User: The target is an ImmA/IrrE family metallo-endopeptidase from Oerskovia, and the binder is a nanobody. How does the starting design sit?

Target: MYDLIEHAESLGLGVQFDDLGARHAHIRDDDVVVINDARSYLLQRAALAHECGHRAHRHVHAVGARETRQEWQADEYAANLLFGPGEYARAEGMYGPDIALLARELGVPARLVLAWRRAWSANLSRALLN

Starting design: QVQLQESGGGLVQAGGSLRLSCTVSGRIFSRSATGWFRQAAGKGREFVAAMIWSDGTPYHTDSVKGRFTISKDSAKNTMYLQMNSLKPEDTAVYYCAHITSPYSTRITESSFNWGQGTQVTVSS

Structure prediction before any mutation:
């Protein structure tokens, strides 16, 4: 958690924790991310990393297809932030390619495993085809 | 690090066929890919074709679509490039490449593992 808080601060975000009921997180007008501390540690880390993704991409409120794209970008950012050097490849090597098992062993929601894979495929296509 | 064993190059007449093989030794991660780049004399290295190991997703450069087919044998950890309707401009050194990144989703020069290359010469 400390490393994620430092990363958020490097993006100009403050970080606070509070019981938010059903919400995972929100960003206040004064650039403070509030993370729902009623959630598991796993979900709190994922929520903070996701909000860092919105900040890094400079996302503003959006709906429809734009919102969907913004959420994908934030999840890709979160996956790259949360997986340390070689962590994904090592876990896949130990546990195989199953999404649910990888998510459990990596300690992240399944959507972040999928986001990592999507980012890899896009980057591979770009590197091969320019 | 993986090791790459390449075979199948040679001299062939225009319109002929060759099949290149590349056997990958070592750890193959599900999203990794293996394929070929080629380098003609006096030119830069260019992408030809590659395939993702886990799902068989193929990539081909436009100039070889319909003529070259990439395929895999997962039991033998071997990637094949079937080259049909060969033209003199296909003459090059063909390098097997295995593309993987243990560190992130970024693809950099360190993501590539290269074979020694095999000469393909297409005569008119």
């Amino acid at each position: 958690m400390y490393d994620l808080i430092e990363h958020a601060e490097s993006l100009g975000l403050g970080v606070q924790f509070d019981d938010l009921g059903a919400r995972h997180a929100h960003i206040r007008d004064d650039d403070v991310v509030v993370i729902n501390d009623a959630r598991s540690y796993l979900l709190q880390r994922a929520a903070l990393a996701h909000e860092c993704g919105h900040r890094a991409h400079r996302h503003v409120h959006a709906v429809g297809a734009r919102e969907t794209r913004q959420e994908w970008q934030a999840d890709e950012y979160a996956a790259n932030l949360l997986f340390g050097p070689g962590e994904y490849a090592r876990a896949e090597g130990m546990y195989g390619p199953d999404i649910a098992l990888l998510a459990r062993e990596l300690g992240v929601p399944a959507r972040l495993v999928l986001a990592w894979r999507r980012a890899w495929s896009a980057n591979l296509s770009r590197a091969l085809l320019n | 690090q993986v090791q790459l064993q390449e075979s199948g190059g040679g001299l062939v007449q225009a319109g002929g066929s060759l099949r290149l093989s590349c056997t990958v030794s070592g750890r193959i991660f599900s999203r990794s890919a293996t394929g070929w780049f080629r380098q003609a004399a006096g030119k830069g290295r260019e992408f030809v074709a590659a395939m993702i190991w886990s799902d068989g997703t193929p990539y081909h450069t436009d100039s070889v679509k319909g003529r070259f087919t990439i395929s895999k044998d997962s039991a033998k950890n071997t990637m094949y490039l079937q080259m049909n309707s060969l033209k003199p401009e296909d003459t090059a050194v063909y390098y097997c490449a295995h593309i993987t990144s243990p560190y992130s989703t970024r693809i950099t020069e360190s993501s590539f593992n290269w074979g020694q290359g095999t000469q393909v010469t297409v005569s008119s």

Model: It lies against a mostly helical surface. With each chain numbered sequentially, CDR1 residues F29, S30 and R31 meet target A89, E92 and W120 respectively. In CDR3, S101, T105 and I107 gather around target W120, and T105 hydrogen-bonds to target N80 and N123. Framework F37 and F47 join CDR2 Y59 against target L128. Every structure and binding outcome here is computed, not measured.

User: What does R106Y in CDR3 do?

Model: Computed binding goes down, so the starting design remains the baseline. R106 only grazes target W120 and N123, and the mutant cannot be placed reliably, leaving the loss unexplained.

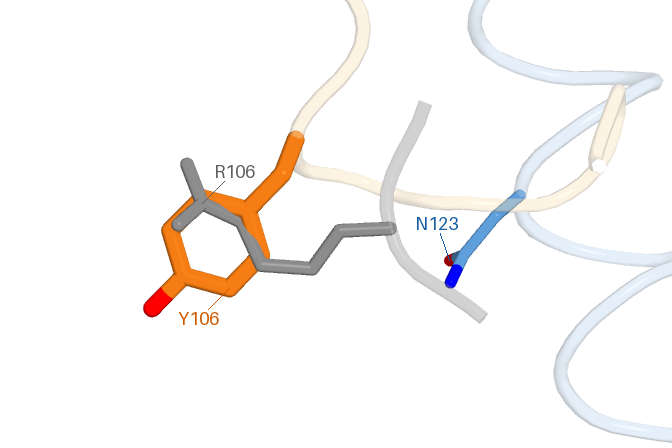
R106Y overlaid on the earlier pose near target N123, with the old side chain gray, the new one orange and the target blue. Throughout, dashed lines are the polar contacts of just the one model drawn; the text goes by what most predictions agree on, which may be fewer bonds.

User: And R31L in CDR1?

Model: It ranks far higher and becomes the baseline. Leucine gives up arginine's hydrogen bond to target S121, keeps the packing and backbone hydrogen bond with target W120, and adds packing against target R117. A nonpolar side chain probably suits that aromatic ring and arginine stem better than another positive charge.

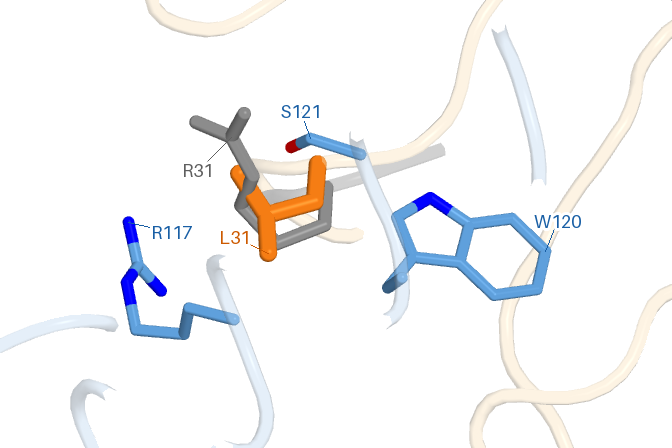
R31L with target R117, W120 and S121.

User: What about L31D?

Model: Computed binding falls sharply, and leucine stays. Aspartate loses the packing on target R117 and sits near target E92, where the negative charges likely repel.

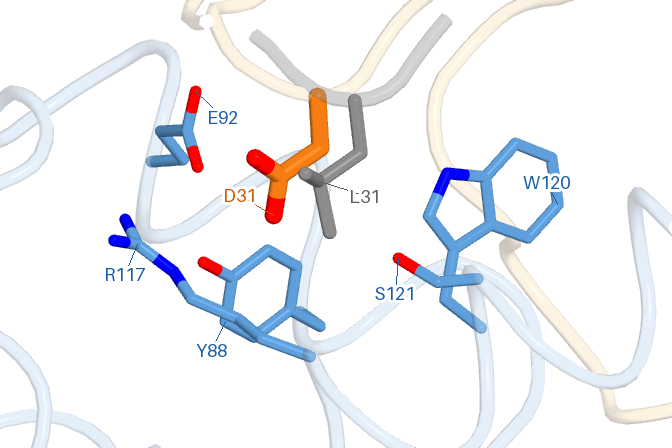
L31D with target E92, R117 and W120.

User: How does I99S in CDR3 fare?

Model: It ranks about the same and is not adopted. I99 rests on target W120 and L124, while serine finds no lasting contact. That packing may be dispensable, or offset by changes such as a new hydrogen bond from binder R27 to the target E92 backbone.

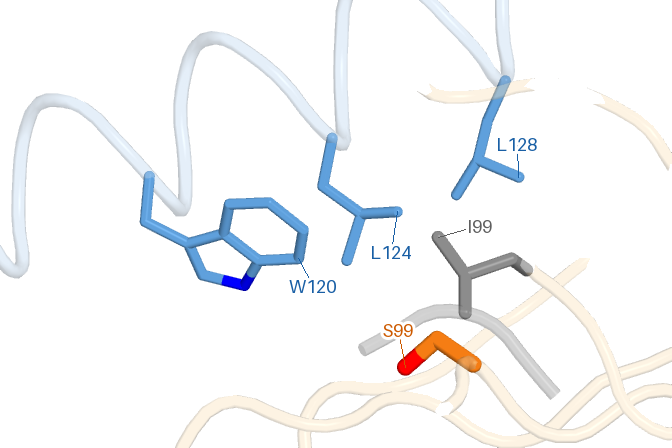
I99S with target W120, L124 and L128.

User: And A50P+S101E, in CDR2 and CDR3?

Model: This is a far poorer predicted binder and is dropped. In the baseline, A50 brushes target L128 and S101 lies against target W120; the mutant has no dependable placement. Proline could distort the backbone, or glutamate could bury a charge, but their effects cannot be separated.

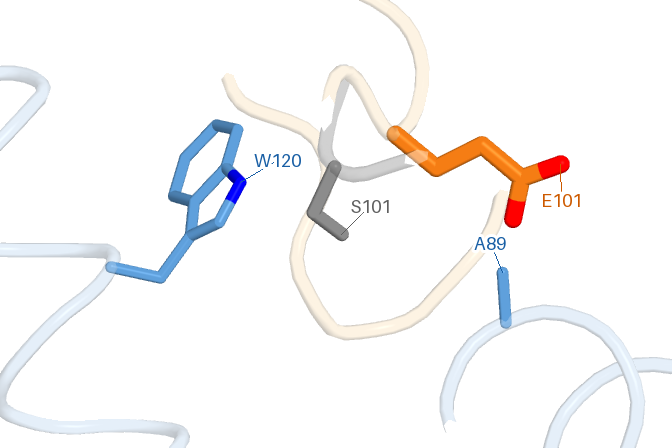
S101E with target A89 and W120.

User: What happens with L31F?

Model: It ranks lower, so L31 remains. Phenylalanine still touches target R117 and W120, but its backbone hydrogen bond to W120 disappears, as does binder S30's to target E92. The larger ring may displace CDR1.

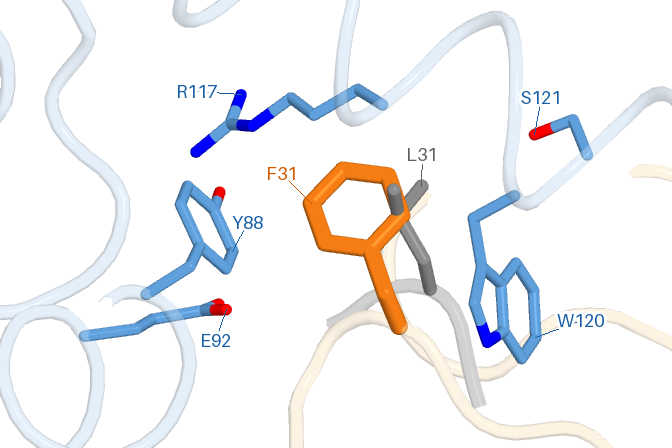
L31F with target E92, R117 and W120.

User: And L31W+I52V?

Model: The pair is expected to hurt and is not kept. Tryptophan reaches beyond leucine's partners to target Y88, E92 and W116, hydrogen-bonding to E92. In CDR2, valine trades target L124 for W120. Wider contact does not ensure a better prediction, though either mutation could be responsible.

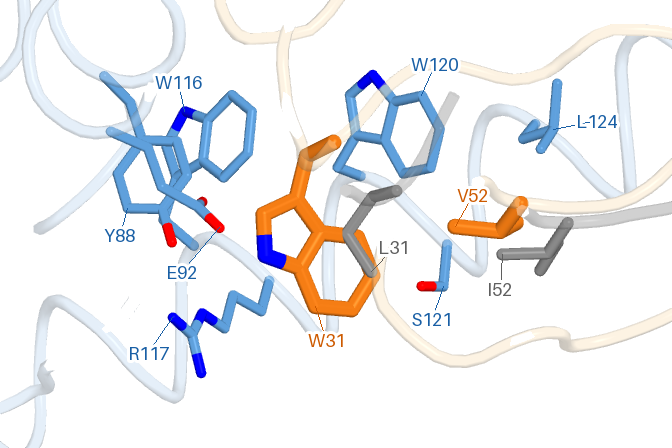
L31W+I52V with target Y88, E92, W116, W120 and L124.

User: What about P102Y+S104G in CDR3?

Model: Computed binding goes up, and both join the baseline. Tyrosine settles against target G86 and A89, which proline only skimmed, while binder position 104 stays in marginal contact. A backbone hydrogen bond to target W120 now comes from binder T100 instead of L31. Added packing or glycine's flexibility could explain the gain.

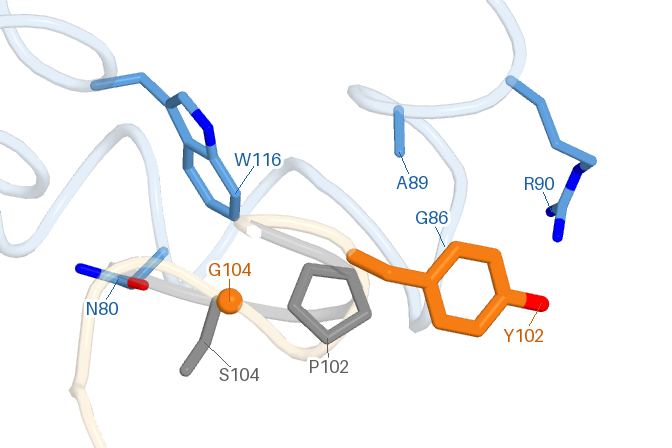
P102Y+S104G with target N80, G86, A89 and W116.

User: How does T105G+I107V compare?

Model: It ranks lower, leaving the baseline unchanged. Glycine keeps the backbone hydrogen bond to target N123 but loses threonine's bond to target N80 and its packing on target W116 and A119. Valine, shorter than isoleucine, no longer reaches target W120. Either loss could matter.

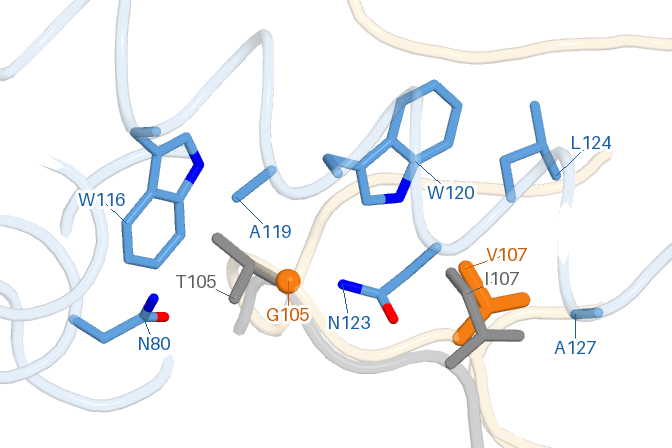
T105G+I107V with target N80, W116, A119, W120 and N123.

User: And F29Y in CDR1?

Model: Computed binding holds steady, and F29 stays. Both rings lie on target A89; tyrosine loses contact with target G93 at no evident cost.

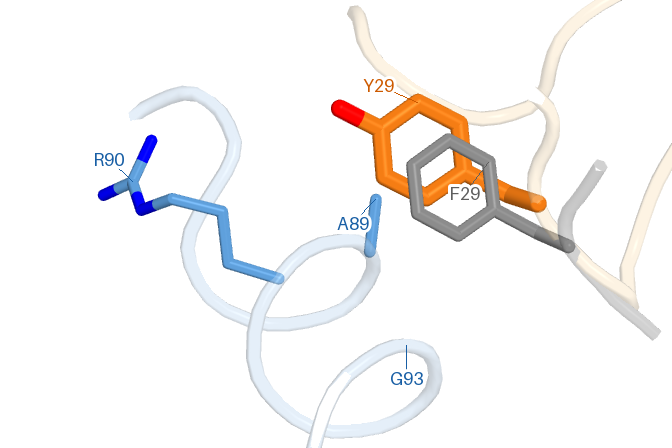
F29Y with target A89, R90 and G93.

User: What does L31I do?

Model: It ranks about level, so leucine is retained. Isoleucine lacks the backbone hydrogen bond L31 now makes to target E92, but preserves the packing on target R117 and W120. The site seems to accept either aliphatic shape.

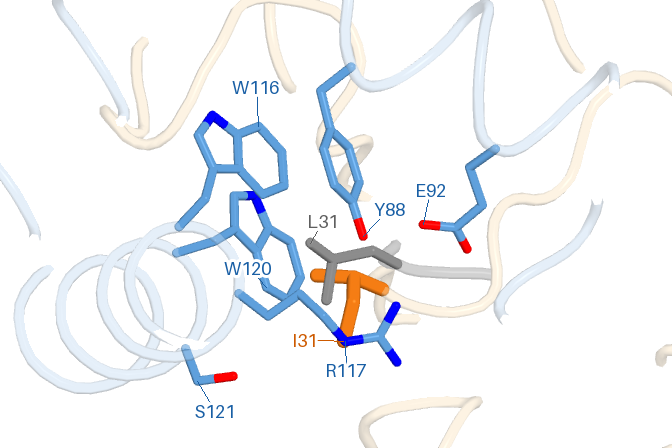
L31I with target E92, R117 and W120.

User: And L31I+S101K?

Model: This mutant is a poorer predicted binder and is set aside. Isoleucine additionally meets target Y88 and W116, and lysine touches target W120 as serine did, but binder T100 loses its backbone bond to that tryptophan. Since L31I alone is neutral, lysine's length or charge is the likely cause.

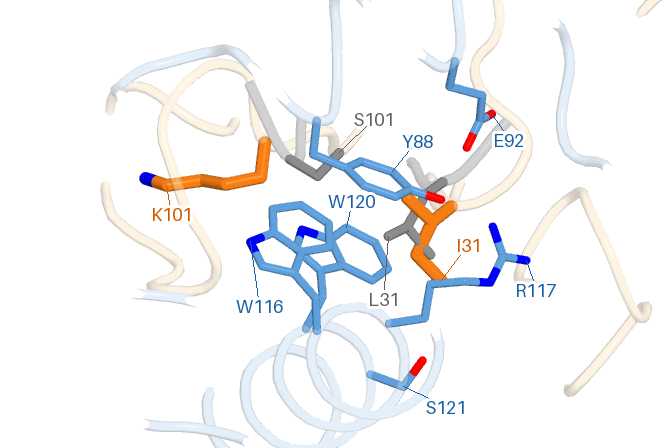
L31I+S101K with target Y88, W116, R117 and W120.

User: What about L31G+Y102N?

Model: Computed binding drops, and neither is kept. Glycine loses leucine's packing on target R117 and W120, and asparagine loses tyrosine's on target G86 and A89. Both make backbone hydrogen bonds, which apparently do not compensate.

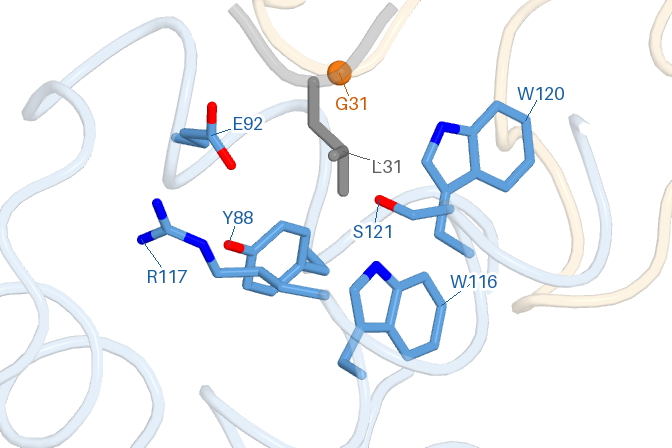
L31G with target E92, R117 and W120.

User: How does S101N fare?

Model: Computed binding rises sharply, making this the baseline. Where serine only leaned on target W120, asparagine lies against both W116 and W120 and hydrogen-bonds to W116. Binder Y102 also shifts from target A89 to P85. A compact, neutral amide seems well matched to these tryptophans, offering a hydrogen bond without burying a charge.

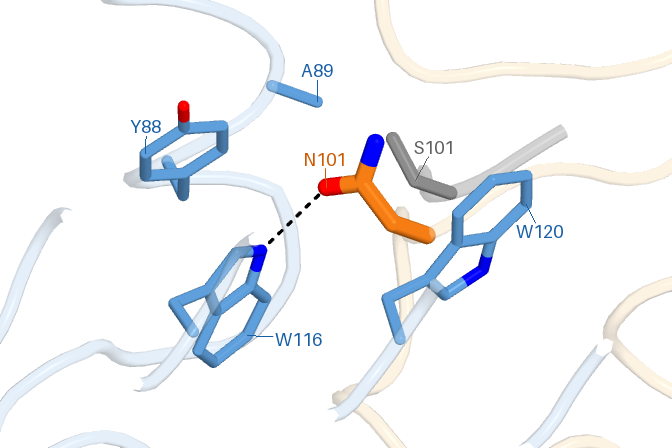
S101N with target Y88, A89, W116 and W120.

User: And R27Y+Y102D, in CDR1 and CDR3?

Model: It ranks far lower and is discarded. Y27 keeps arginine's contact with target G93 and adds a hydrogen bond to target E92, while binder F29 changes partners. Aspartate loses Y102's packing on target P85 and G86 and the backbone bond to G86. Releasing that target loop may be costly, but so may the CDR1 shift.

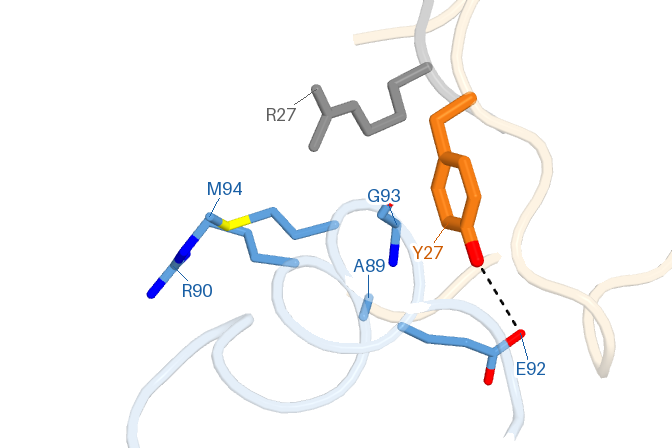
R27Y with target E92, G93 and M94.

User: What happens with L31F+Y102F?

Model: It is expected to hurt greatly, so the baseline stands. F31 keeps leucine's contacts, and F102 exchanges target P85 for A89. Hydrogen bonds vanish from binder T100 to target W120 and from binder N101 to target W116. L31F ranked lower alone, so crowding is plausible, though Y102F may contribute.

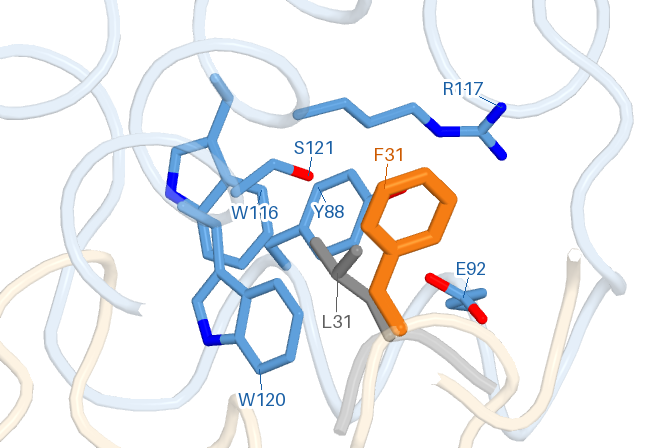
L31F with target E92, W116, R117 and W120.

User: And L31N?

Model: It is a much poorer predicted binder, and L31 stays. Asparagine still meets target R117 and W120 and bonds to the R117 backbone, but binder N101 loses its hydrogen bond to target W116. Being close to leucine in size, it probably suffers from its polarity.

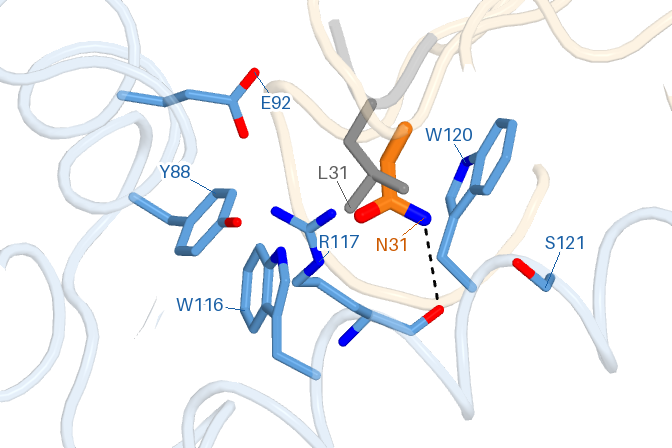
L31N with target W116, R117 and W120.

User: What about F29L+N101V?

Model: Computed binding goes down steeply, and neither is adopted. L29 keeps target A89 but swaps G93 for E92. Valine loses asparagine's hydrogen bond and packing with target W116 and scarcely reaches W120. That fits the importance of N101, although F29L is not tested alone.

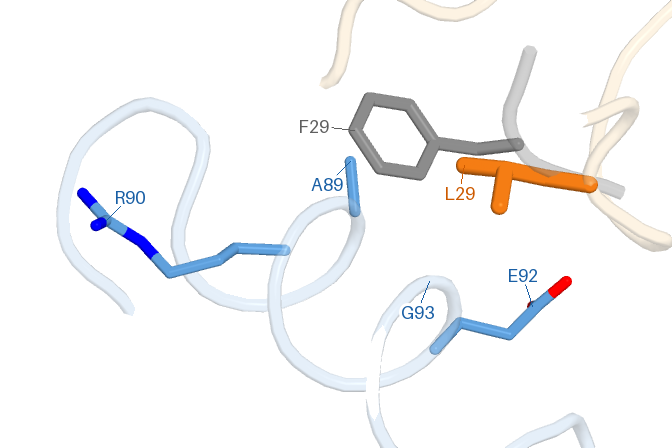
F29L with target A89, E92 and G93.

User: Which design ranks highest overall?

Model: The one carrying R31L+S101N+P102Y+S104G, a far better predicted binder than the start, with a confidently modelled interface.

Its sequence: QVQLQESGGGLVQAGGSLRLSCTVSGRIFSLSATGWFRQAAGKGREFVAAMIWSDGTPYHTDSVKGRFTISKDSAKNTMYLQMNSLKPEDTAVYYCAHITNYYGTRITESSFNWGQGTQVTVSS

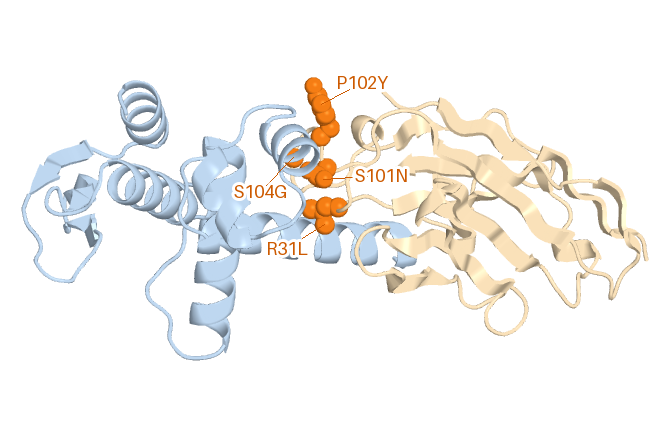
The final complex, with the target pale blue, the binder pale orange and side chains that differ from the start as orange spheres.

User: What does this target want from a binder?

Model: The predictions favor snug, uncharged side chains around target W116, R117 and W120. The clearest evidence is for leucine or isoleucine at binder position 31 and a hydrogen-bonding asparagine at 101.

Paired mutations give less direct support to binder Y102 against target P85 and G86, alongside binder G104, and to keeping binder T105 for hydrogen bonding and I107 for nonpolar packing. Binder aromatics F37, F47 and Y59 cover target L128 and L129 but are untested, while I99S and F29Y are tolerated.

The predictions disfavor charged, polar or bulky aromatic residues at binder position 31. Judging from pairs, they also argue against glycine at 31 or 105, charge or valine at 101, and small polar residues at 102.